# Antibody Fv variants against bacterial translation initiation factor IF-1

Target, IF-1: MANNPLTEANGVVTEALPNTQFRVKLEDGREILAHLGGKMRLYHIKVMPGDNVRLQLSPYDDKGRITFRLK

Starting Fv: VH: QVQLVQSGAEVKKPGASVKVSCKASGYTFTEYPMEWVRQAPRQGLEWMGLISPSDGTPRLNQKFKDRVTMTRDTSTSTVYMELSSLRSEDTAVYYCARDDLNYLMDYWGQGTLVTVSS VL: DIVMTQTPLSLSVTPGQPASISCRSSQSLVDEYGEIGLYWYLHKPGQPPQLLIYEASNRASGVPDRFSGSGSGTDFTLKISRVEAEDVGVYYCMQALELPLTFGGGTKVEIK

Folding the sequences together gives this model.
């Protein structure tokens, strides 16, 4: 995705899935599949259903990368 | 505005300990990890470890594990790094730095010179 | 630990000319989701280090566009298109794929 800008969004985690993936309901009402970003994994930041998160969204599909836990 | 203000310079003898403080302001202290990096004279940067301020859990470079203690005080938004059994090679400028999950070490303290000499 | 190797050790540059700094890692810095754990810092005399580039190619806030980062895998480059007097200092690459975080040995850039 090197030359395509990612759209940032906020959402609420609705479900924890295997392999550090999550369902996240965005502020616009969409529910997407997201994975925990590498920096969050490096620092062992835990994400759970109910957490508010910031994401970078893929311009090519309905997937995202969780970049920040807001609480 | 994010600020990290460190304690002043220290002169220590070999075998002593030093405790450097780093007071944070301008952001929610418990939400961001704090890292410690040092630089000895004429040498490169060396990562010492980090602390999660929410629960105080440290992640230490194995090189320093037995000599470094990292703690925090959430009531004063301050982290501490204590290095024990000092040797002359521990003479360095010690920096604290705040991580952002989008940026690593995006704000740095001013540095604290620790001089270890007989 | 991941070893980071920088070349050259120093550069002496005429103002306005380009500079290029190489950083190589002992293993790939690309994670399973395509994120690149490579960062560049500048340590100017009398100042703390400052972040220049995150995730190999992205400029940090406030960093002039004459700085650009590139590379993937194990080979990375920082370029300064036109070196200015304020760019003097020691440049470090750093990996953030795994702990401990490790820095390259540094590249000193000075004006001749």
């Amino acid at each position: 995705m090197a030359n395509n800008p990612l759209t940032e969004a906020n959402g609420v985690v609705t479900e924890a899935l295997p392999n550090t993936q999550f369902r996240v309901k965005l502020e616009d009402g969409r529910e997407i599949l997201a994975h925990l970003g590498g920096k969050m994994r490096l620092y062992h930041i835990k994400v759970m259903p109910g957490d508010n998160v910031r994401l970078q969204l893929s311009p090519y599909d309905d997937k995202g990368r969780i970049t920040f836990r807001l609480k | 505005q994010v600020q990290l203000v460190q304690s002043g310079a220290e002169v220590k003898k070999p075998g002593a300990s030093v405790k450097v403080s780093c007071k944070a302001s301008g952001y929610t202290f418990t939400e961001y990890p704090m890292e410690w990096v040092r630089q000895a004279p004429r040498q490169g940067l060396e990562w010492m470890g980090l602390i999660s301020p929410s629960d105080g859990t440290p992640r230490l470079n194995q090189k320093f594990k037995d000599r470094v203690t990292m703690t925090r005080d959430t009531s004063t938004s301050t982290v501490y790094m204590e290095l024990s059994s000092l040797r002359s090679e521990d003479t360095a400028v010690y920096y604290c730095a705040r991580d952002d999950l989008n940026y690593l070490m995006d704000y740095w303290g001013q540095g604290t010179l620790v001089t270890v000499s007989s | 630990d991941i070893v980071m190797t920088q070349t050259p050790l120093s550069l002496s540059v005429t103002p306005g000319q380009p500079a290029s700094i190489s950083c190589r890692s002992s293993q790939s810095l690309v994670d399973e989701y395509g994120e690149i754990g490579l960062y560049w810092y500048l340590h100017k005399p009398g100042q703390p280090p400052q972040l220049l580039i995150y995730e190999a190619s992205n400029r940090a806030s406030g960093v002039p566009d004459r700085f650009s980062g590139s590379g993937s895998g194990t080979d990375f480059t920082l370029k300064i298109s036109r070196v200015e007097a304020e760019d003097v200092g020691v440049y470090y690459c750093m990996q953030a794929l795994e702990l401990p975080l490790t820095f390259g040995g540094g590249t000193k850039v000075e004006i001749k």

The site centred on a short IF-1 helix, G38 to Y43, with neighbouring strands supplying H35, R65 and F68. It mixed positive charges with exposed aromatic and aliphatic side chains.

Antibody residues carry H: for the heavy chain or L: for the light chain and are numbered sequentially along each chain; residues without a prefix belong to IF-1. All structures and binding changes were computed, and none was measured. Each mutant was made from the current lead, initially the starting Fv, and compared with it.

## CDR-L1 and CDR-H3 around the helix

L:E35T was predicted to be unfavorable for binding IF-1. The glutamate had hydrogen-bonded to the G38 backbone and lain against R65 in a salt bridge. Threonine is shorter and uncharged, so it probably could not fill that role, although the mutant could not be placed reliably.

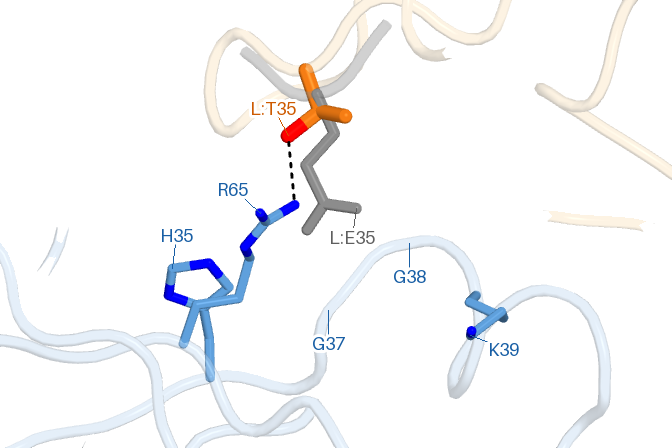
L:E35T near G38, K39 and R65, with the old side chain gray, the new one orange and target residues blue. The close-ups each come from a single predicted structure, whose polar contacts are dashed; some don't hold up in repeat predictions, and the text doesn't count them.

When H:D100A was introduced, predicted binding was weakened. The aspartate had only grazed K39, and the mutant's binding geometry was uncertain, so the contacts did not explain the loss.

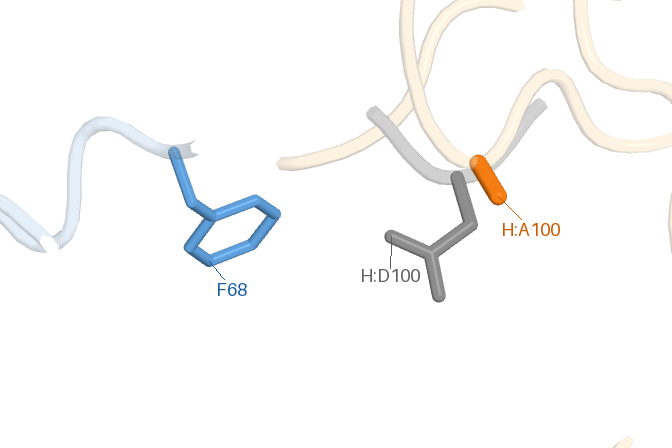
H:D100A near F68, with the mutant overlaid on the earlier design's pose.

With H:D99F, H:N102W and L:Y39Q in place, the model engaged IF-1 less well than the current lead did. H:D99 had hydrogen-bonded to Y43, H:N102 had brushed K39 and T67, and L:Y39 had lacked a consistent partner. No dependable structure emerged. Replacing small polar groups with bulky rings may have cost the Y43 bond and crowded CDR-H3.

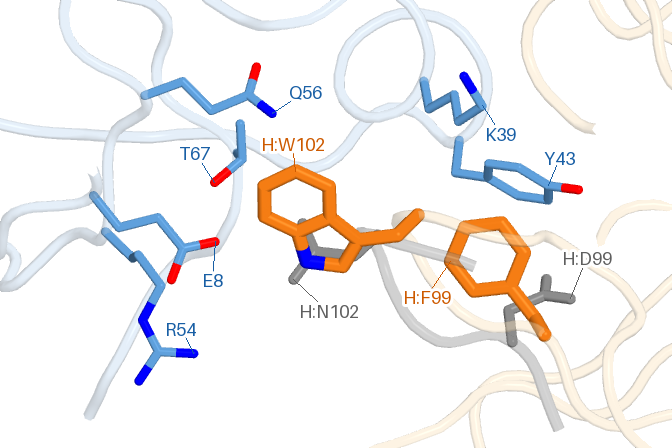
H:N102W and H:D99F among E8, K39, Y43 and T67.

The combination of H:D99F, H:D100V and L:Y33L hurt predicted binding. It removed the carboxylate bonded to Y43, the aspartate near K39 and the ring resting on H35. The new arrangement was unresolved, but losing negative charge opposite a basic surface was a plausible cause.

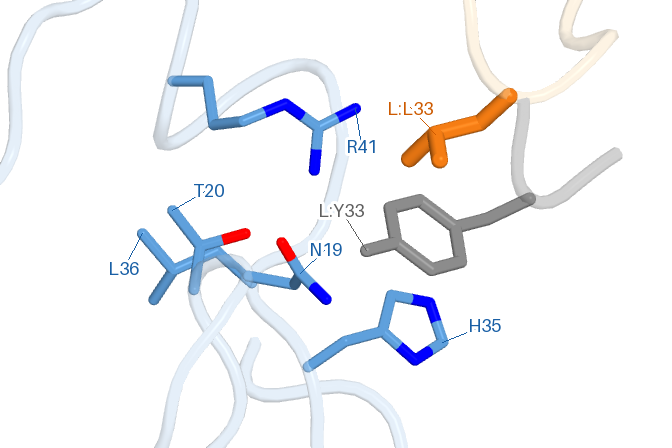
L:Y33L beside N19, H35 and R41.

## The F68 to L70 edge

H:E31L with H:S54E was computed to be favorable, and this mutant became the current lead. H:E31 had barely reached L70, whereas leucine settled against both F68 and L70. H:S54 had made no lasting contact, whereas glutamate formed a salt bridge with R69. Elsewhere, H:N102 gained a hydrogen bond to T67 and H:D99 lost its bond to Y43. Both substitutions suited their neighbours chemically, and neither could be credited alone.

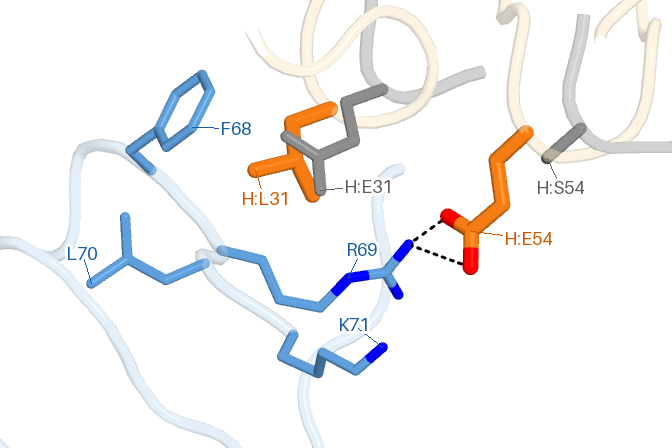
H:E31L and H:S54E along F68, R69, L70 and K71.

## K39, Y43 and the polar surface near T67

Introducing H:L104M, L:A96Y and L:E98V weakened modelled binding. H:L104 had touched both K39 and Y43, but methionine kept only K39. L:Y96 leaned on K39 where alanine had skimmed L42, and light position 98 stayed at the fringe of L42. The H:D99 bond to Y43 returned while the H:N102 bond to T67 disappeared. Poorer packing around Y43 may have contributed.

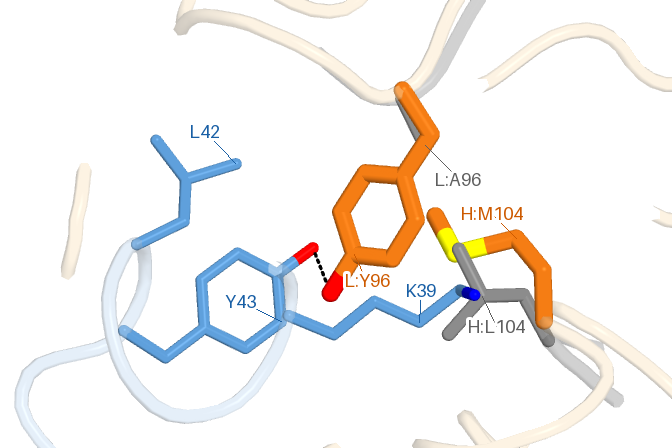
H:L104M and L:A96Y around K39, L42 and Y43.

With H:Y103F and L:Y39N in place, predicted engagement was far worse. In the current lead, H:Y103 hydrogen-bonded to E8 and L:Y39 to K39. Phenylalanine lacks the hydroxyl and asparagine has much less reach, so both bonds were probably lost, though no trustworthy pose was available to confirm it.

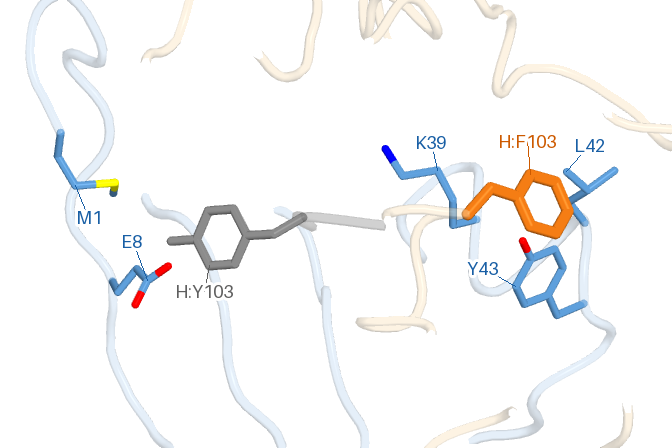
H:Y103F near E8, K39 and Y43, with the mutant overlaid on the earlier design's pose.

Together, H:L31E, H:L50E and H:N102I hurt computed binding. Heavy position 31 traded packing against F68 and L70 for a salt bridge with R54, while H:E50 stayed against Y43. H:N102 had hydrogen-bonded to E8, Q56 and T67, but isoleucine merely rested on Q56. The H:E54 bridge to R69 and the H:Y32 contact with F68 also went. These losses apparently outweighed the gains, which included hydrogen bonds from L:Y33 to the N19 backbone and from L:E35 to H35.

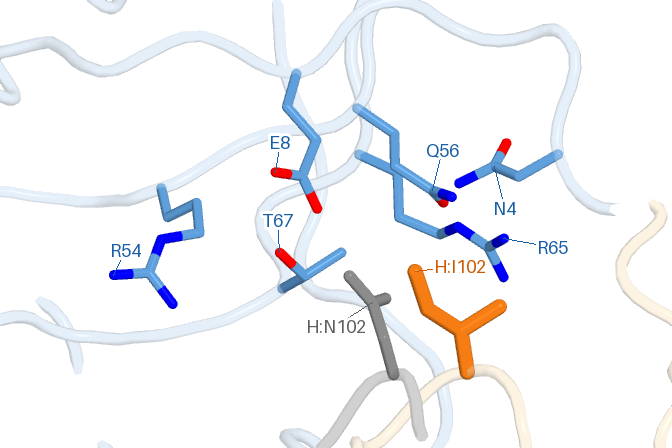
H:N102I facing E8, Q56 and T67.

## The light-chain flank and the tip of CDR-H3

L:Y33R had no appreciable predicted effect. Tyrosine had lain against H35 and R41. Arginine kept the H35 contact and hydrogen-bonded to the N19 backbone, but brought its positive charge close to R41, and H:N102 lost its bond to E8. Gains and costs may have cancelled, and the substitution was not kept.

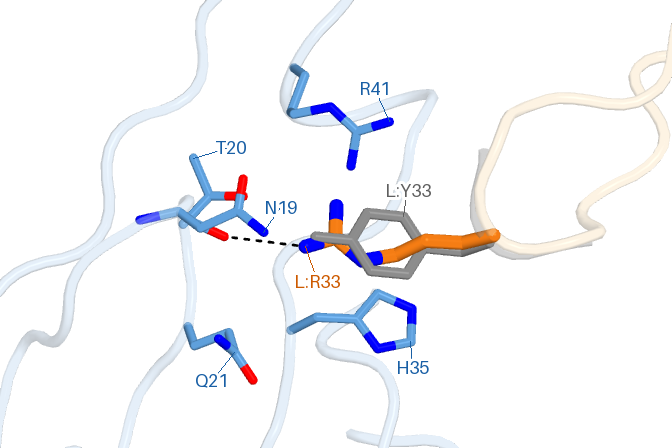
L:Y33R among N19, H35 and R41.

When H:L101Y, L:E55R and L:N58T were introduced, binding was predicted to weaken. H:Y101 retained leucine's contacts with K39, Y43 and F68 and added M40 and I45. However, L:E55 had formed salt bridges with K39 and R65, whereas arginine bonded to Q56 and placed a like charge beside R65. L:T58 gave up a faint contact with N3. Hydrogen bonds appeared from H:D99 to Y43 and from L:Y33 to the N19 backbone, while H:N102 lost those to E8 and T67. The charge reversal was a likely liability, though it was not tested alone.

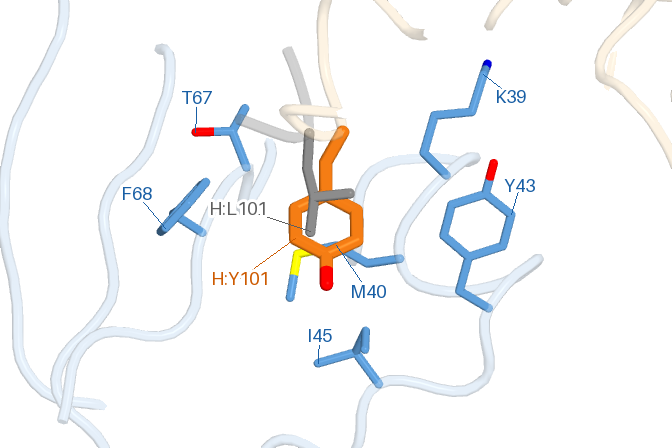
H:L101Y among K39, M40, Y43, I45 and F68.

With L:R59S in place, the model engaged IF-1 about as well as the current lead, which was retained. Arginine had rested against A2 and serine found no regular partner, suggesting that this contact with the target's N-terminus mattered little.

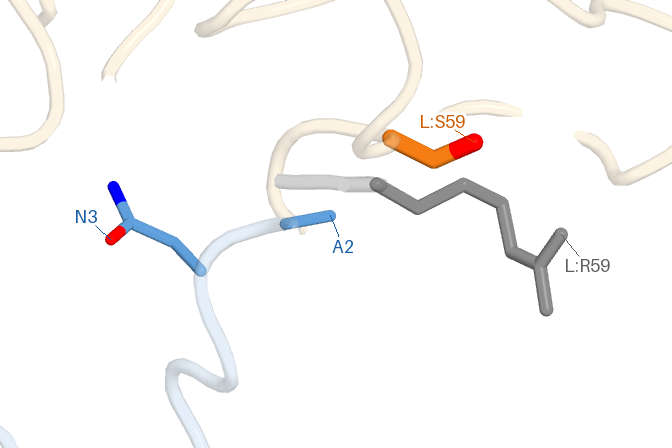
L:R59S beside A2 and N3.

The pair H:D100S and H:L101F was neutral for predicted binding and was not carried forward. Serine dropped the aspartate's salt bridge with R54, phenylalanine kept F68 but left K39 and Y43, and H:N102 lost its bond to T67. The contacts did not explain why these losses were tolerated.

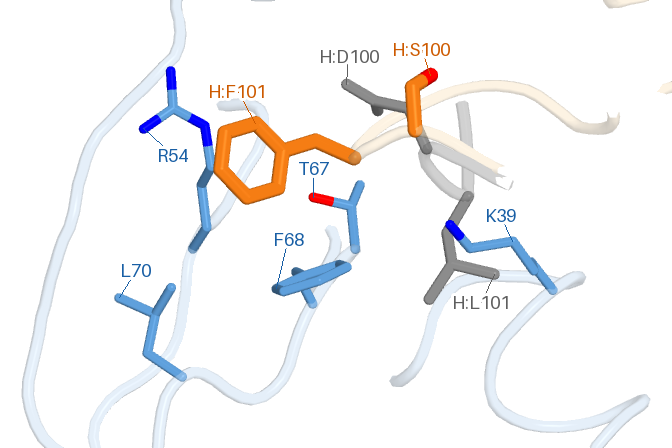
H:L101F and H:D100S near K39, R54 and F68, with the old binder overlaid on the new pose.

L:Y33H had essentially no computed effect, so tyrosine stayed. Histidine preserved packing against H35 but not R41, and the H:N102 bond to T67 disappeared. Since tyrosine, arginine and histidine all touched H35 and fared alike, this position seemed tolerant of different side chains that reached it.

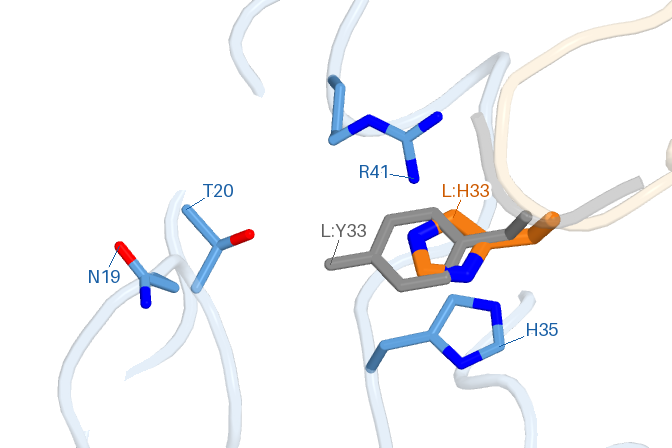
L:Y33H next to H35 and R41.

## The heavy chain across Y43, I45 and F68

Introducing H:L31E, H:S52L and H:L104N improved predicted binding, and all three passed into the current lead. H:L52 reached the hydrophobic I45, where serine had made no stable contact. H:N104 exchanged leucine's packing against K39 and Y43 for a hydrogen bond to K39, and H:E31 kept F68 but released L70.

Around them, H:D99 gained a salt bridge with K39 and a hydrogen bond to Y43, L:A96 met K39, and H:N102 lost its bonds to E8 and T67. Covering I45 and giving K39 more polar surroundings were both plausible benefits, but their shares could not be separated.

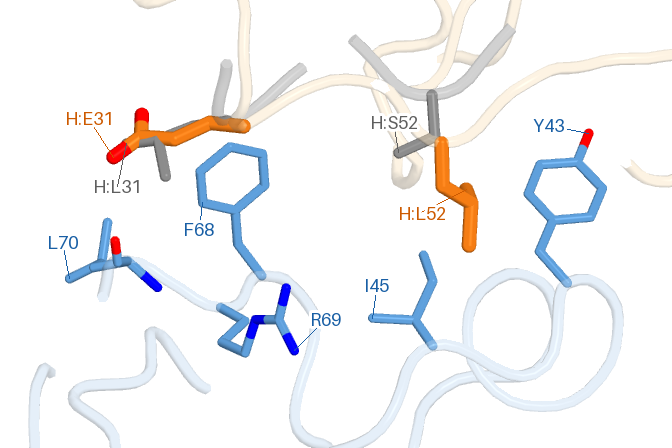
H:L31E and H:S52L near I45, F68 and L70.

With H:E31T, H:L50E and L:L97F in place, modelled engagement was far worse. Threonine kept the F68 contact, H:E50 stayed against Y43 and added a hydrogen bond to it, and L:F97 lost a marginal contact with L42. H:R59 shifted from H44 to Y43, giving up a hydrogen bond, and H:D99 lost its bridge to K39. Meanwhile, H:N102 bonded to the T67 backbone and H:Y103 met K39.

Both mutants containing H:L50E fared poorly, perhaps because burying a carboxylate beside Y43 was costly, but each carried other substitutions too.

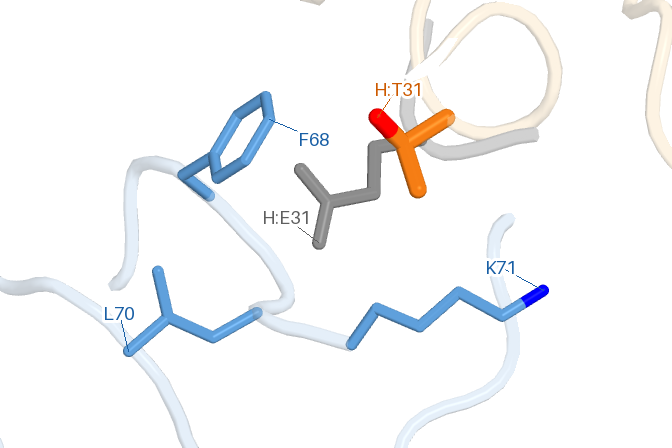
H:E31T beside F68, L70 and K71.

The H:L101D substitution helped predicted binding and was kept. Leucine had contacted Y43, I45 and F68; aspartate stayed against F68 and lay alongside R54 in a salt bridge. H:Y103 now pressed against K39 and bonded to it through its own backbone, and H:E35 closed against Y43. Contacts from H:E31 to F68 and H:P33 to Y43 were lost, as was the H:D99 bridge to K39. Pairing with R54, along with the repacking nearby, seemed worth more than hydrophobic bulk here. Tyrosine and phenylalanine had brought no gain, although both were tested only in combinations.

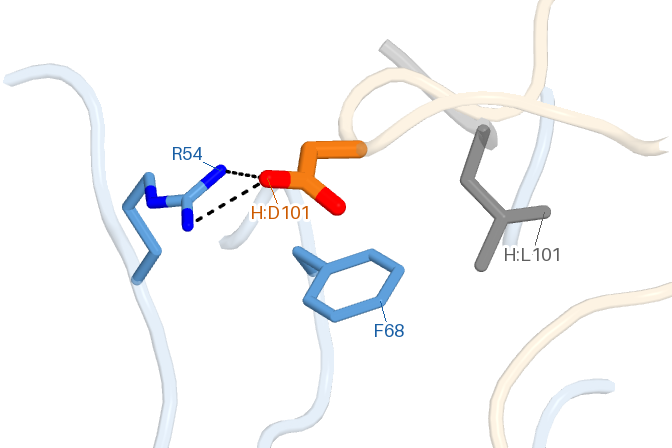
H:L101D beside R54 and F68, with the old binder overlaid on the new pose.

## The whole interface

The H:L101D mutant ranked best overall, with far better predicted binding than the starting Fv and a confidently modelled interface. It differed from the start by H:S52L, H:S54E, H:L101D and H:L104N.

Its sequence: VH: QVQLVQSGAEVKKPGASVKVSCKASGYTFTEYPMEWVRQAPRQGLEWMGLILPEDGTPRLNQKFKDRVTMTRDTSTSTVYMELSSLRSEDTAVYYCARDDDNYNMDYWGQGTLVTVSS VL: DIVMTQTPLSLSVTPGQPASISCRSSQSLVDEYGEIGLYWYLHKPGQPPQLLIYEASNRASGVPDRFSGSGSGTDFTLKISRVEAEDVGVYYCMQALELPLTFGGGTKVEIK

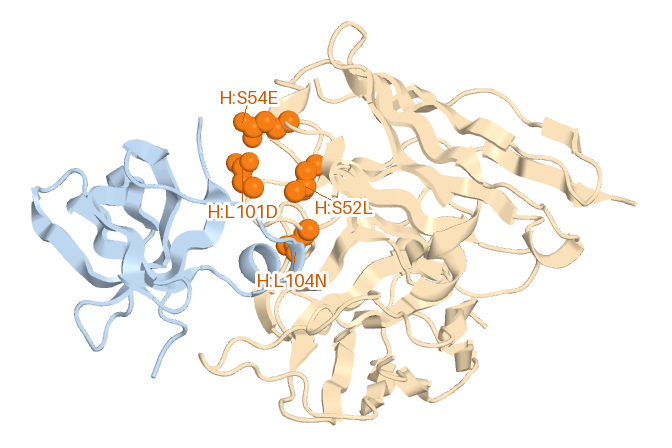
The final complex, with IF-1 pale blue, the Fv pale orange and side chains that differ from the start as orange spheres.

The predictions favored acidic side chains opposite the target's arginines: H:D101 at R54, H:E54 at R69, and L:E35 and L:E55 at R65. Single substitutions supported H:D101 and L:E35 most directly. L:D31 and L:E32 also paired with R41 in the final model but were never varied.

At K39, the favored arrangement combined a polar partner, H:N104, with packing from H:Y103, L:Y39 and L:A96. Nonpolar and aromatic side chains covered the hydrophobic patches, with H:L50 on Y43, H:L52 on I45, L:L99 on L42, and H:Y32 and H:Y103 on F68. H:E35 and H:R59 supplied hydrogen bonds at Y43 and H44, while light positions 33 and 59 tolerated the single substitutions tried.

The predictions argued against shortening L:E35 to threonine or H:D100 to alanine. On evidence from combinations only, they also disfavored a positive charge beside R65, glutamate at heavy position 50, phenylalanine at heavy position 99, and replacing H:Y103 and L:Y39 together.